Editing a minibinder against an Arcanobacterium DUF3263 protein

The target is a DUF3263 domain-containing protein from Arcanobacterium, possibly a single domain of it.

Target sequence: MESVEKDNPNQLTSIEEKVLTIEESWWKLAPTKDRAITQELGISPMKYYIILSRMLEDKRVWKAKPVLVDRLRRLRDAKADERQLRR

Starting binder, 72 residues: SNAHGEGLEKVYAWAEKNGLSKDELEKAMKDALSKVLSKEDAKALENFDFEDFFEEHPESADEMLALLDANQ

The predicted pose of the binder on its target:
């Protein structure tokens, strides 16, 4: 007997969907990204970026928005490389 | 010296004022944040690069200090 909920194994939470929308198009939501974050989620920018950090390693999230996640991972990695090269 | 690292500088000054090593500071930050994050999101703290974060988001240092003070 199949469960009623078997058809959404990759479902994102409302918070996760809003994080992706903010990363994709925050300028459509508010004058600054930080304002979009507090306006849409009611959380601090610090908590937001910790959540995003977790989301970038989650296969459910990648499957939902692979191009966006790949771009954000590359940006994260480029910043890490720049930090390693700083003198 | 890091004259332009205002966010990170604030966090380190707080640690010095409270007699914490860098390792103790990192644990304190993780403990404070874990109280306001879900269990799933708190897992990201295990490998979170706080120094990189505060360089990128210096304004978040004030929020972190408020969390640290609230947990003392």
């Amino acid at each position: 007997m199949e469960s009623v909920e078997k058809d959404n194994p990759n479902q994102l939470t409302s918070i996760e969907e809003k994080v992706l929308t903010i990363e994709e198009s925050w300028w459509k939501l508010a004058p600054t990204k930080d304002r979009a974050i507090t306006q849409e989620l009611g959380i601090s920018p610090m908590k937001y970026y910790i959540i995003l950090s977790r989301m970038l390693e989650d296969k459910r999230v990648w499957k939902a928005k692979p191009v966006l996640v790949d771009r954000l991972r590359r940006l994260r990695d480029a910043k890490a490389d720049e930090r390693q090269l700083r003198r | 010296s890091n004259a332009h690292g205002e966010g990170l500088e604030k966090v380190y000054a707080w640690a010095e004022k409270n007699g914490l090593s860098k390792d103790e500071l990192e644990k304190a930050m993780k403990d404070a944040l874990s109280k306001v994050l879900s269990k799933e999101d708190a897992k990201a703290l295990e490998n979170f690069d706080f120094e990189d974060f505060f360089e990128e988001h210096p304004e978040s240092a004030d929020e972190m200090l408020a969390l640290l003070d609230a947990n003392q």

The site is mostly helical. Target Met46, Tyr49 and Ile50 form a hydrophobic patch, which the binder covers with residues including Leu33, Leu37, Phe48, Phe53 and Met64. Around it, target Lys47, Arg54, Lys79, Arg83 and Arg86 supply positive charge. All structures and binding changes here are computed from predicted interfaces, not measured. Each round edits the baseline, the best design so far.

1. Phe53 to Leu and Glu55 to Ser, both in binder helix 4, probably do not alter affinity, per the model. Leucine keeps the contact with target Tyr49 but no longer reaches Met46, and serine gives up the salt bridges to target Arg83 and Arg86. Those contacts seem dispensable in this pose. The baseline stays.

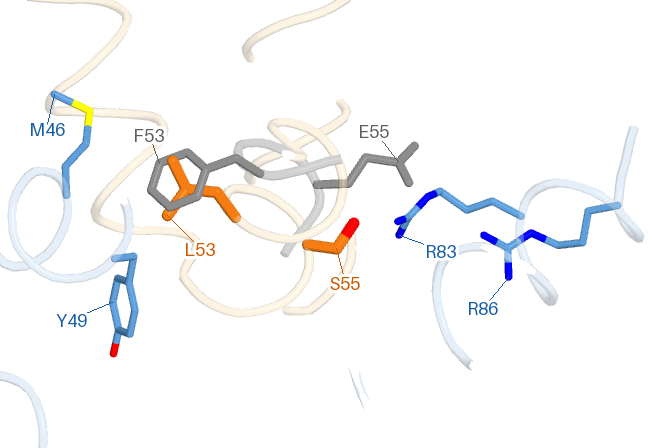
Phe53 to Leu and Glu55 to Ser, with old side chains gray, new ones orange, and target Met46, Tyr49, Arg83 and Arg86 blue. In every panel, a dashed line is a polar contact in that particular model; the discussion ignores those that don't recur across predictions.

2. Glu40 to Arg in helix 3, with Phe54 to Met in helix 4, is likely a wash. The glutamate only grazes target Arg54, whereas arginine rests against it and pairs with target Glu16. Repulsion from target Arg54 and Arg60 may cancel that gain. Position 54 goes from no lasting contact to brushing target Met46. Neither edit is kept.

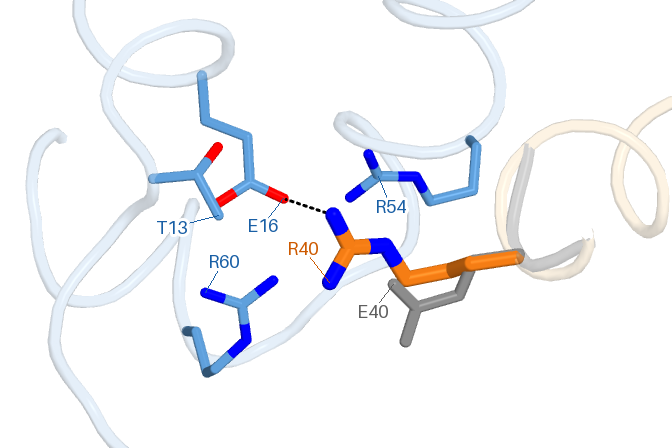
Glu40 to Arg, with target Glu16, Arg54 and Arg60.

3. His57 to Val in the loop after helix 4, with Glu63 to Gln in helix 5, is predicted to destabilize the complex. Valine keeps the contact with target Tyr49 and adds Pro45. Glutamine loses both the hydrogen bond to target Ser44 and the packing against Met46. That loss is a plausible cause, though the edits are not separated. Both are dropped.

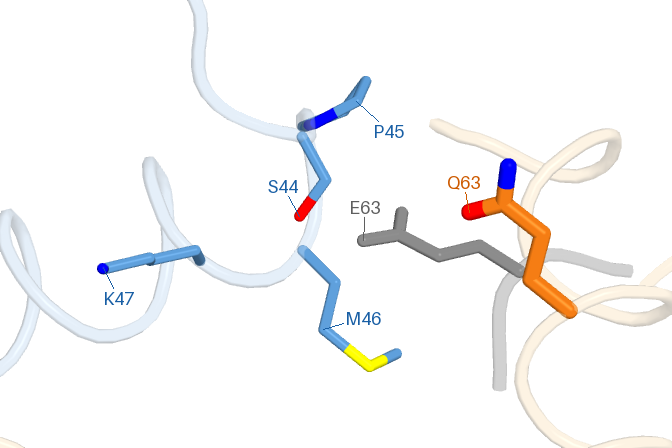
Glu63 to Gln, with target Ser44, Pro45, Met46 and Lys47.

4. Relative to the baseline, Val36 to Asp in helix 2 and Asp52 to Tyr in helix 4 leave the modelled association about the same. Aspartate turns a glancing contact with target Lys47 into a salt bridge and a backbone hydrogen bond. Tyrosine stays against target Arg83 and also reaches Lys79. The added contacts bring no evident benefit, and the baseline stands.

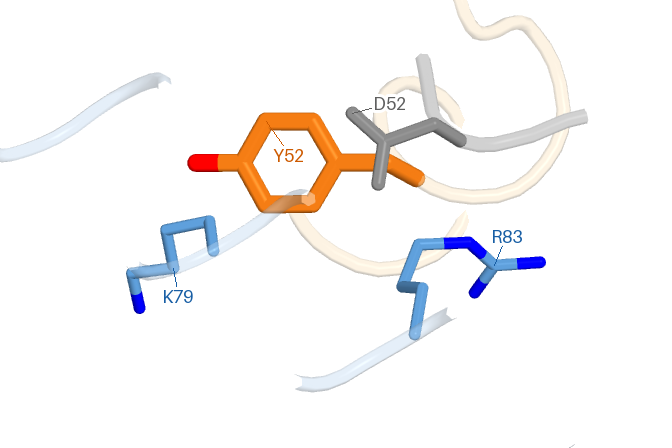
Asp52 to Tyr, with target Lys79 and Arg83.

5. Per the model, Asp41 to Glu and Ala44 to Glu, both in helix 3, probably lower affinity. The longer acid at 41 still touches target Ile51 but loses the salt bridge to Arg54. Binder Glu44 lies against that arginine, as alanine does, and adds target Ser53 without restoring the bridge. The missing charge pair may explain the cost. Neither edit is kept.

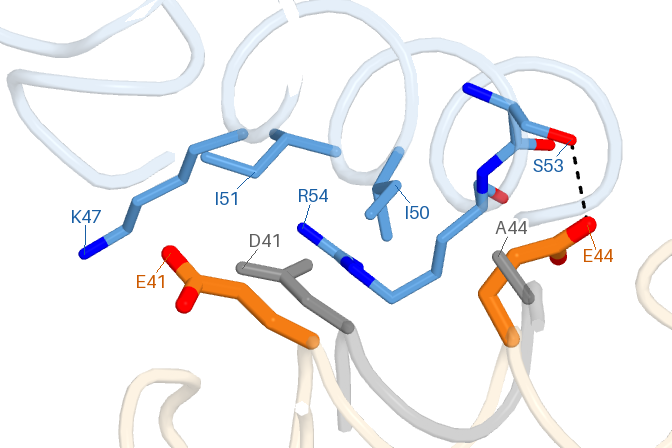
Asp41 to Glu and Ala44 to Glu, with target Ile51, Ser53 and Arg54.

6. Asp52 to Glu, with Met64 to Leu in helix 5, likely makes little difference. Position 52 remains an acid against target Arg83, and position 64 remains hydrophobic against target Met46, which binder Phe50 now also touches. Preserving the chemistry appears to preserve the fit. The baseline is unchanged.

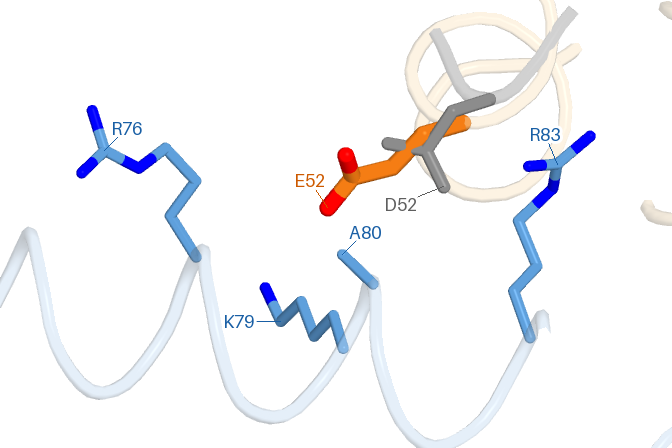
Asp52 to Glu, with target Arg76, Lys79, Ala80 and Arg83.

7. The computed outcome of Leu37 to Asp and Asp52 to Glu is a less stable complex. Binder Leu37, in the loop after helix 2, lies against target Lys47 and Ile50, and aspartate trades that packing for a salt bridge to the lysine. Binder Glu52 now only skims target Lys79 and Arg83. Since round 6 tolerates Glu52, the lost leucine is the likelier cause. Both edits are discarded.

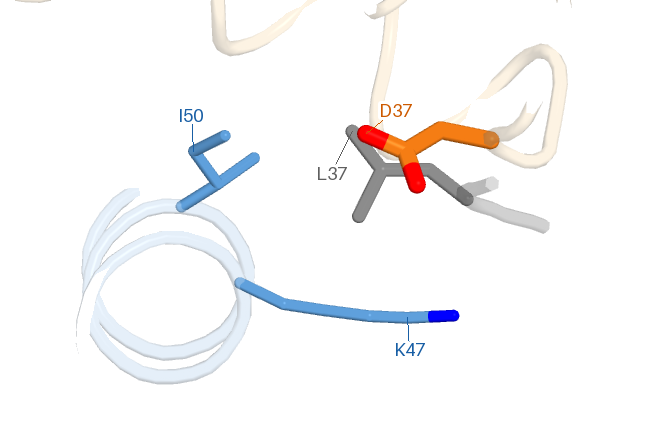
Leu37 to Asp, with target Lys47 and Ile50.

8. Against the baseline, Leu33 to Met in helix 2 and Leu37 to Glu weaken the predicted association. Methionine retains target Met46 and glutamate pairs with target Lys47, but both positions let go of target Ile50. As in round 7, a salt bridge seems a poor substitute for hydrophobic cover here. The baseline holds.

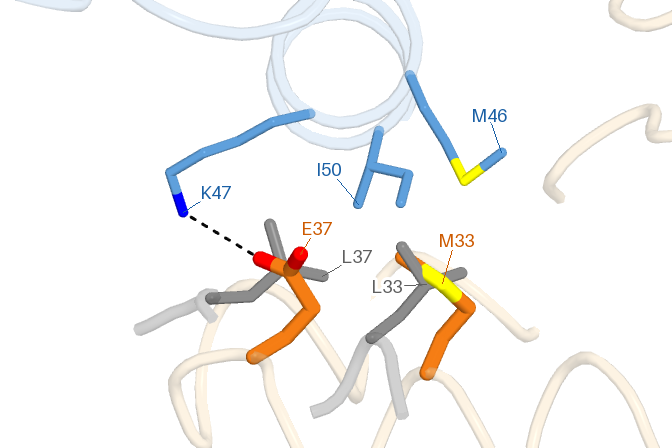
Leu33 to Met and Leu37 to Glu, with target Met46, Lys47 and Ile50.

9. Phe50 to His in helix 4 and Ala66 to Ser in helix 5 probably boost affinity, according to the model. Neither position has a lasting target contact before or after. Elsewhere, binder Ala44 and Phe53 replace Leu45 and Phe48 against target Ile50, and binder Phe48 also leaves target Ser53. The effect may be indirect, but the contacts do not explain it. Both edits enter the baseline.

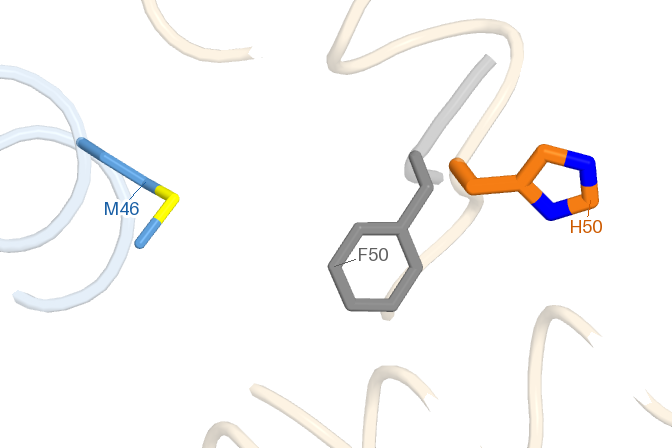
Phe50 to His, with target Met46.

10. Ala44 to Glu with Phe53 to Met is likely an improvement. Position 44 still lies against target Ile50 and Arg54, while methionine keeps target Met46 and Tyr49 and releases Ile50. The pose shifts: binder Asp52 gains a hydrogen bond and packing with target Tyr49, and binder His57 reaches target Lys33. Some packing is lost, including binder Leu33 against target Ile50. Flexible methionine may let the binder settle differently, but neither edit can be credited alone. Both are carried forward, although Glu44 is part of a setback in round 5, which suggests that context matters.

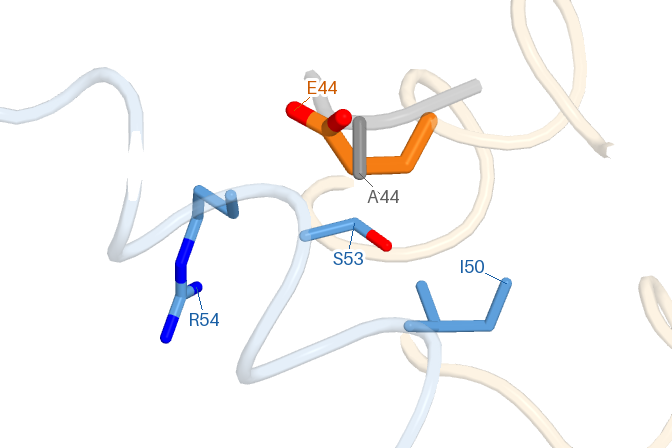
Ala44 to Glu, with target Ile50, Ser53 and Arg54.

11. Glu51 to Trp in helix 4, with Glu63 to Tyr, is predicted to destabilize the complex severely. In the baseline, binder Glu51 rests on target Arg83 and pairs with Arg87, while binder Glu63 hydrogen-bonds to target Ser44 and the Met46 backbone. Bulky neutral rings would be poorly suited to those roles, but the variant cannot be placed reliably, so its contacts are unknown. Both edits are dropped.

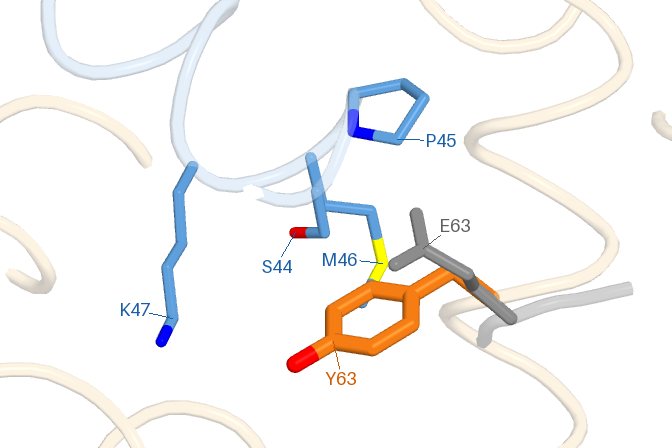
Glu63 to Tyr, laid onto the earlier design's pose, with target Ser44, Pro45 and Met46.

12. Relative to the baseline, Leu33 to Arg and Leu37 to Met greatly weaken the modelled association. Arginine still touches target Met46 but brings a charge to the hydrophobic patch. Methionine only brushes target Met46 and Ile50, where leucine sits against Ile50. Binder Asp52 also loses target Tyr49, and binder Leu67 loses target Met46, so the disturbance seems to spread. The leucines stay.

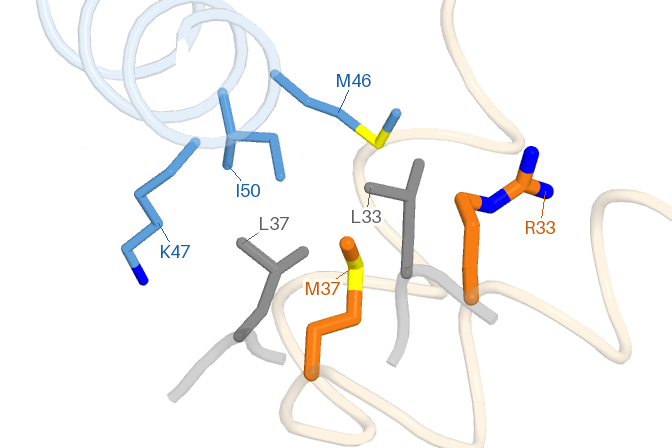
Leu37 to Met and Leu33 to Arg, with target Met46, Lys47 and Ile50.

13. Per the model, Asp41 to Glu and Glu63 to Phe probably reduce affinity. The salt bridge from position 41 moves from target Arg54 to Lys47. Phenylalanine covers target Ser44, Pro45 and Met46 but cannot make glutamate's hydrogen bonds. The start of a helix often offers free backbone amides, which may be why a carboxylate suits this spot on the target. Neither edit is kept.

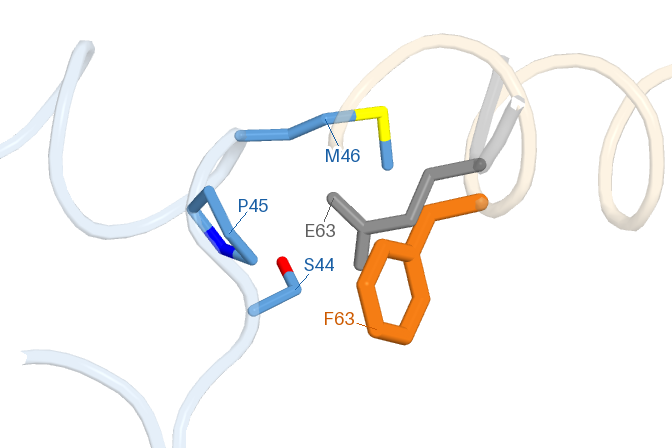
Glu63 to Phe, with target Ser44, Pro45 and Met46.

14. His4 to Glu, in the N-terminal loop, together with Asp41 to Glu is likely a wash. Position 4 has no lasting target contact in either form, and binder Glu41 again swaps target Arg54 for Lys47. One bridge apparently substitutes for the other, which points to Phe63 as the liability in round 13. The baseline stays.

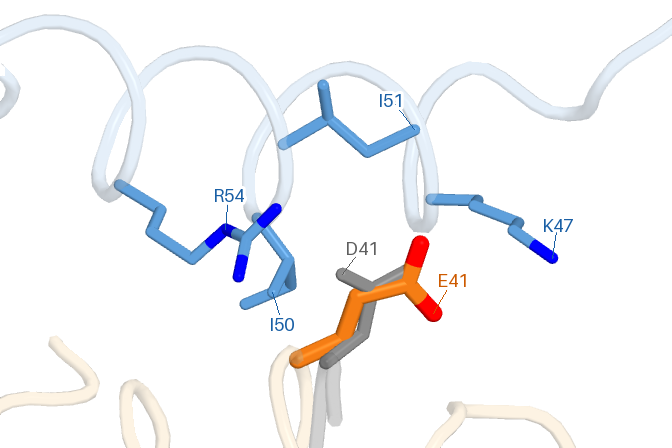
Asp41 to Glu, with target Lys47 and Arg54.

15. The expected outcome of Asp41 to Glu and Glu59 to Lys is a far less stable complex. Binder Glu41 pairs with target Lys47, the change tolerated in round 14, so suspicion falls on position 59 in helix 5. Lysine keeps the packing and backbone hydrogen bond with target Asp34 and removes a like-charge pairing there, but forfeits the salt bridge to target Arg35. That bridge seems to outweigh the repulsion. Both edits are discarded.

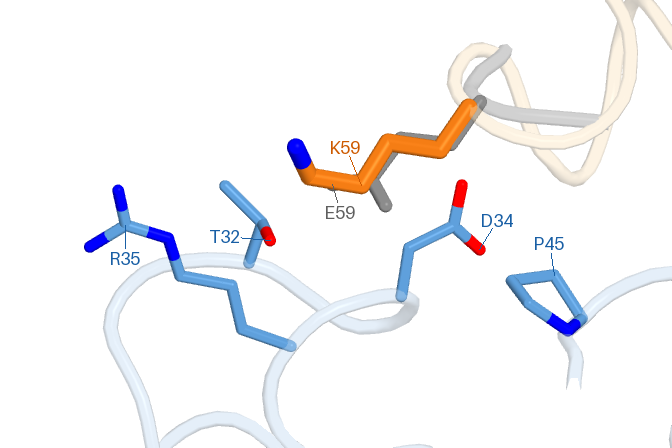
Glu59 to Lys, with target Thr32, Asp34, Arg35 and Pro45.

16. Compared with the baseline, Asp52 to Gln and His57 to Trp sharply weaken the predicted association. Binder Asp52 links target Tyr49 and Arg83 through a hydrogen bond and a salt bridge. Binder His57 nestles among target Lys33, Asp34, Pro45, Tyr48 and Tyr49, hydrogen-bonding to Asp34. Lost charge or added bulk could each be responsible, but no dependable pose emerges to show the new contacts. The baseline stands.

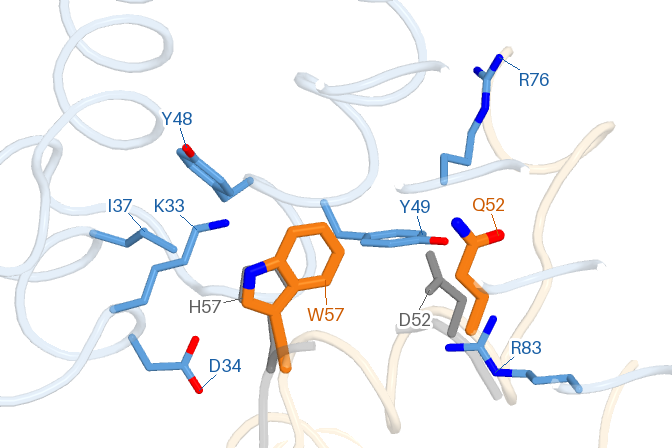
His57 to Trp and Asp52 to Gln, laid onto the earlier design's pose, with target Lys33, Asp34, Tyr48, Tyr49 and Arg83.

17. Glu44 to Ala and Met53 to Leu probably lower affinity a great deal, per the model. Alanine still meets target Ile50 and Arg54, but position 53 leaves target Met46 and Tyr49 for Ile50. The pose shifts, parting binder Asp52 from target Tyr49 and binder Leu37 from target Ile50. Ala44 and Leu53 are tolerated together in round 1, so the cost may lie in undoing the arrangement from round 10. Neither edit is kept.

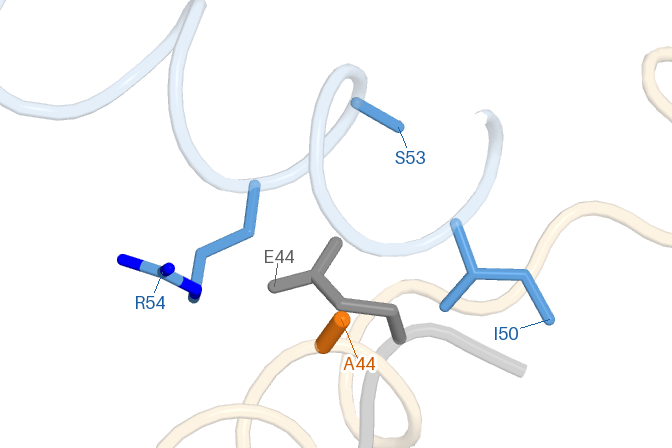
Glu44 to Ala, with target Ile50, Ser53 and Arg54.

18. His4 to Glu with His57 to Tyr is likely a large setback. Binder Glu4, apparently harmless in round 14, now pairs with target Arg86. Tyrosine keeps much of histidine's packing and adds target Ile37, but hydrogen-bonds to target Lys33 instead of Asp34. Target Met46 also loses its backbone bond to binder Glu63 and its contact with binder Leu67. The larger ring may be displacing helix 5. The baseline holds.

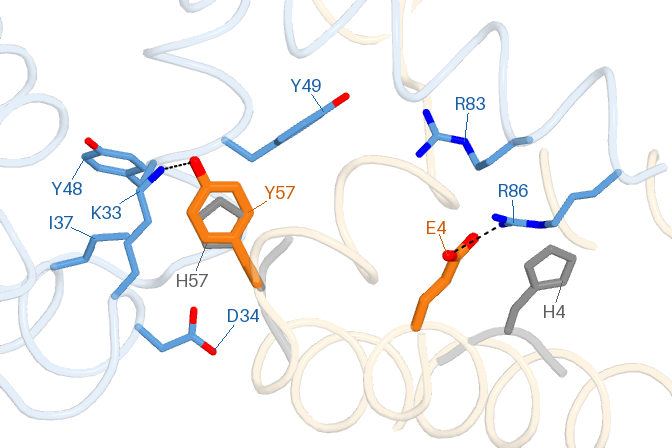
His57 to Tyr and His4 to Glu, with target Lys33, Asp34, Ile37, Tyr49 and Arg86.

19. Asp41 to Ser, with Phe48 to Val in the loop before helix 4, strongly destabilizes the modelled complex. Serine loses the salt bridge to target Arg54, and valine loses phenylalanine's contact with target Ile50. Neither smaller side chain finds a lasting partner, and either loss could account for the result. Both edits are dropped.

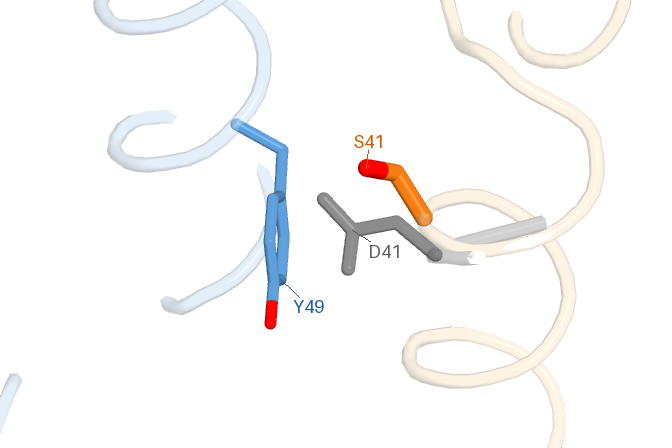
Asp41 to Ser, with the old binder laid onto the new pose and target Tyr49 drawn.

The best design is the baseline from round 10, carrying Ala44 to Glu, Phe50 to His, Phe53 to Met and Ala66 to Ser. It is predicted to bind far better than the start, with a confidently modelled interface.

Final sequence: SNAHGEGLEKVYAWAEKNGLSKDELEKAMKDALSKVLSKEDAKELENFDHEDMFEEHPESADEMLSLLDANQ

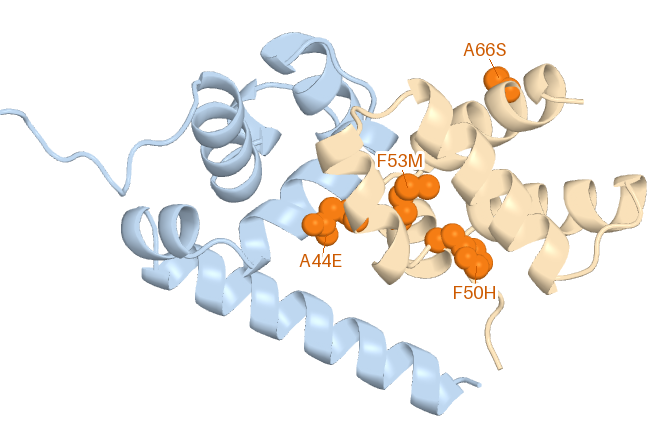
The whole final complex, with the target pale blue, the binder pale orange, and side chains that differ from the start as orange spheres.

The predictions favor hydrophobic cover over the target's central patch: binder Leu33, Met53, Met64 and Leu67 on target Met46, and binder Leu37 and Phe48 on target Ile50. In the binder, Glu44 with Met53 and His50 with Ser66 are supported only as pairs.

Around the patch, they favor well-placed acids and a compact polar ring. Binder position 41 pairs with target Arg54 or Lys47, binder Glu59 with target Arg35, and the acids of helix 4 with target Lys79, Arg83 and Arg87. Hydrogen bonds join binder Asp52 to target Tyr49, binder His57 to target Asp34, and binder Glu63 to target Ser44 and the Met46 backbone.

Although all the evidence comes from paired edits, the predictions argue against charges at binder positions 33 and 37, larger rings at 57, lysine at 59, neutral replacements at 63, and shrinking 41 and 48 together. An extra salt bridge is no assurance of better predicted binding, especially when it costs packing on target Ile50.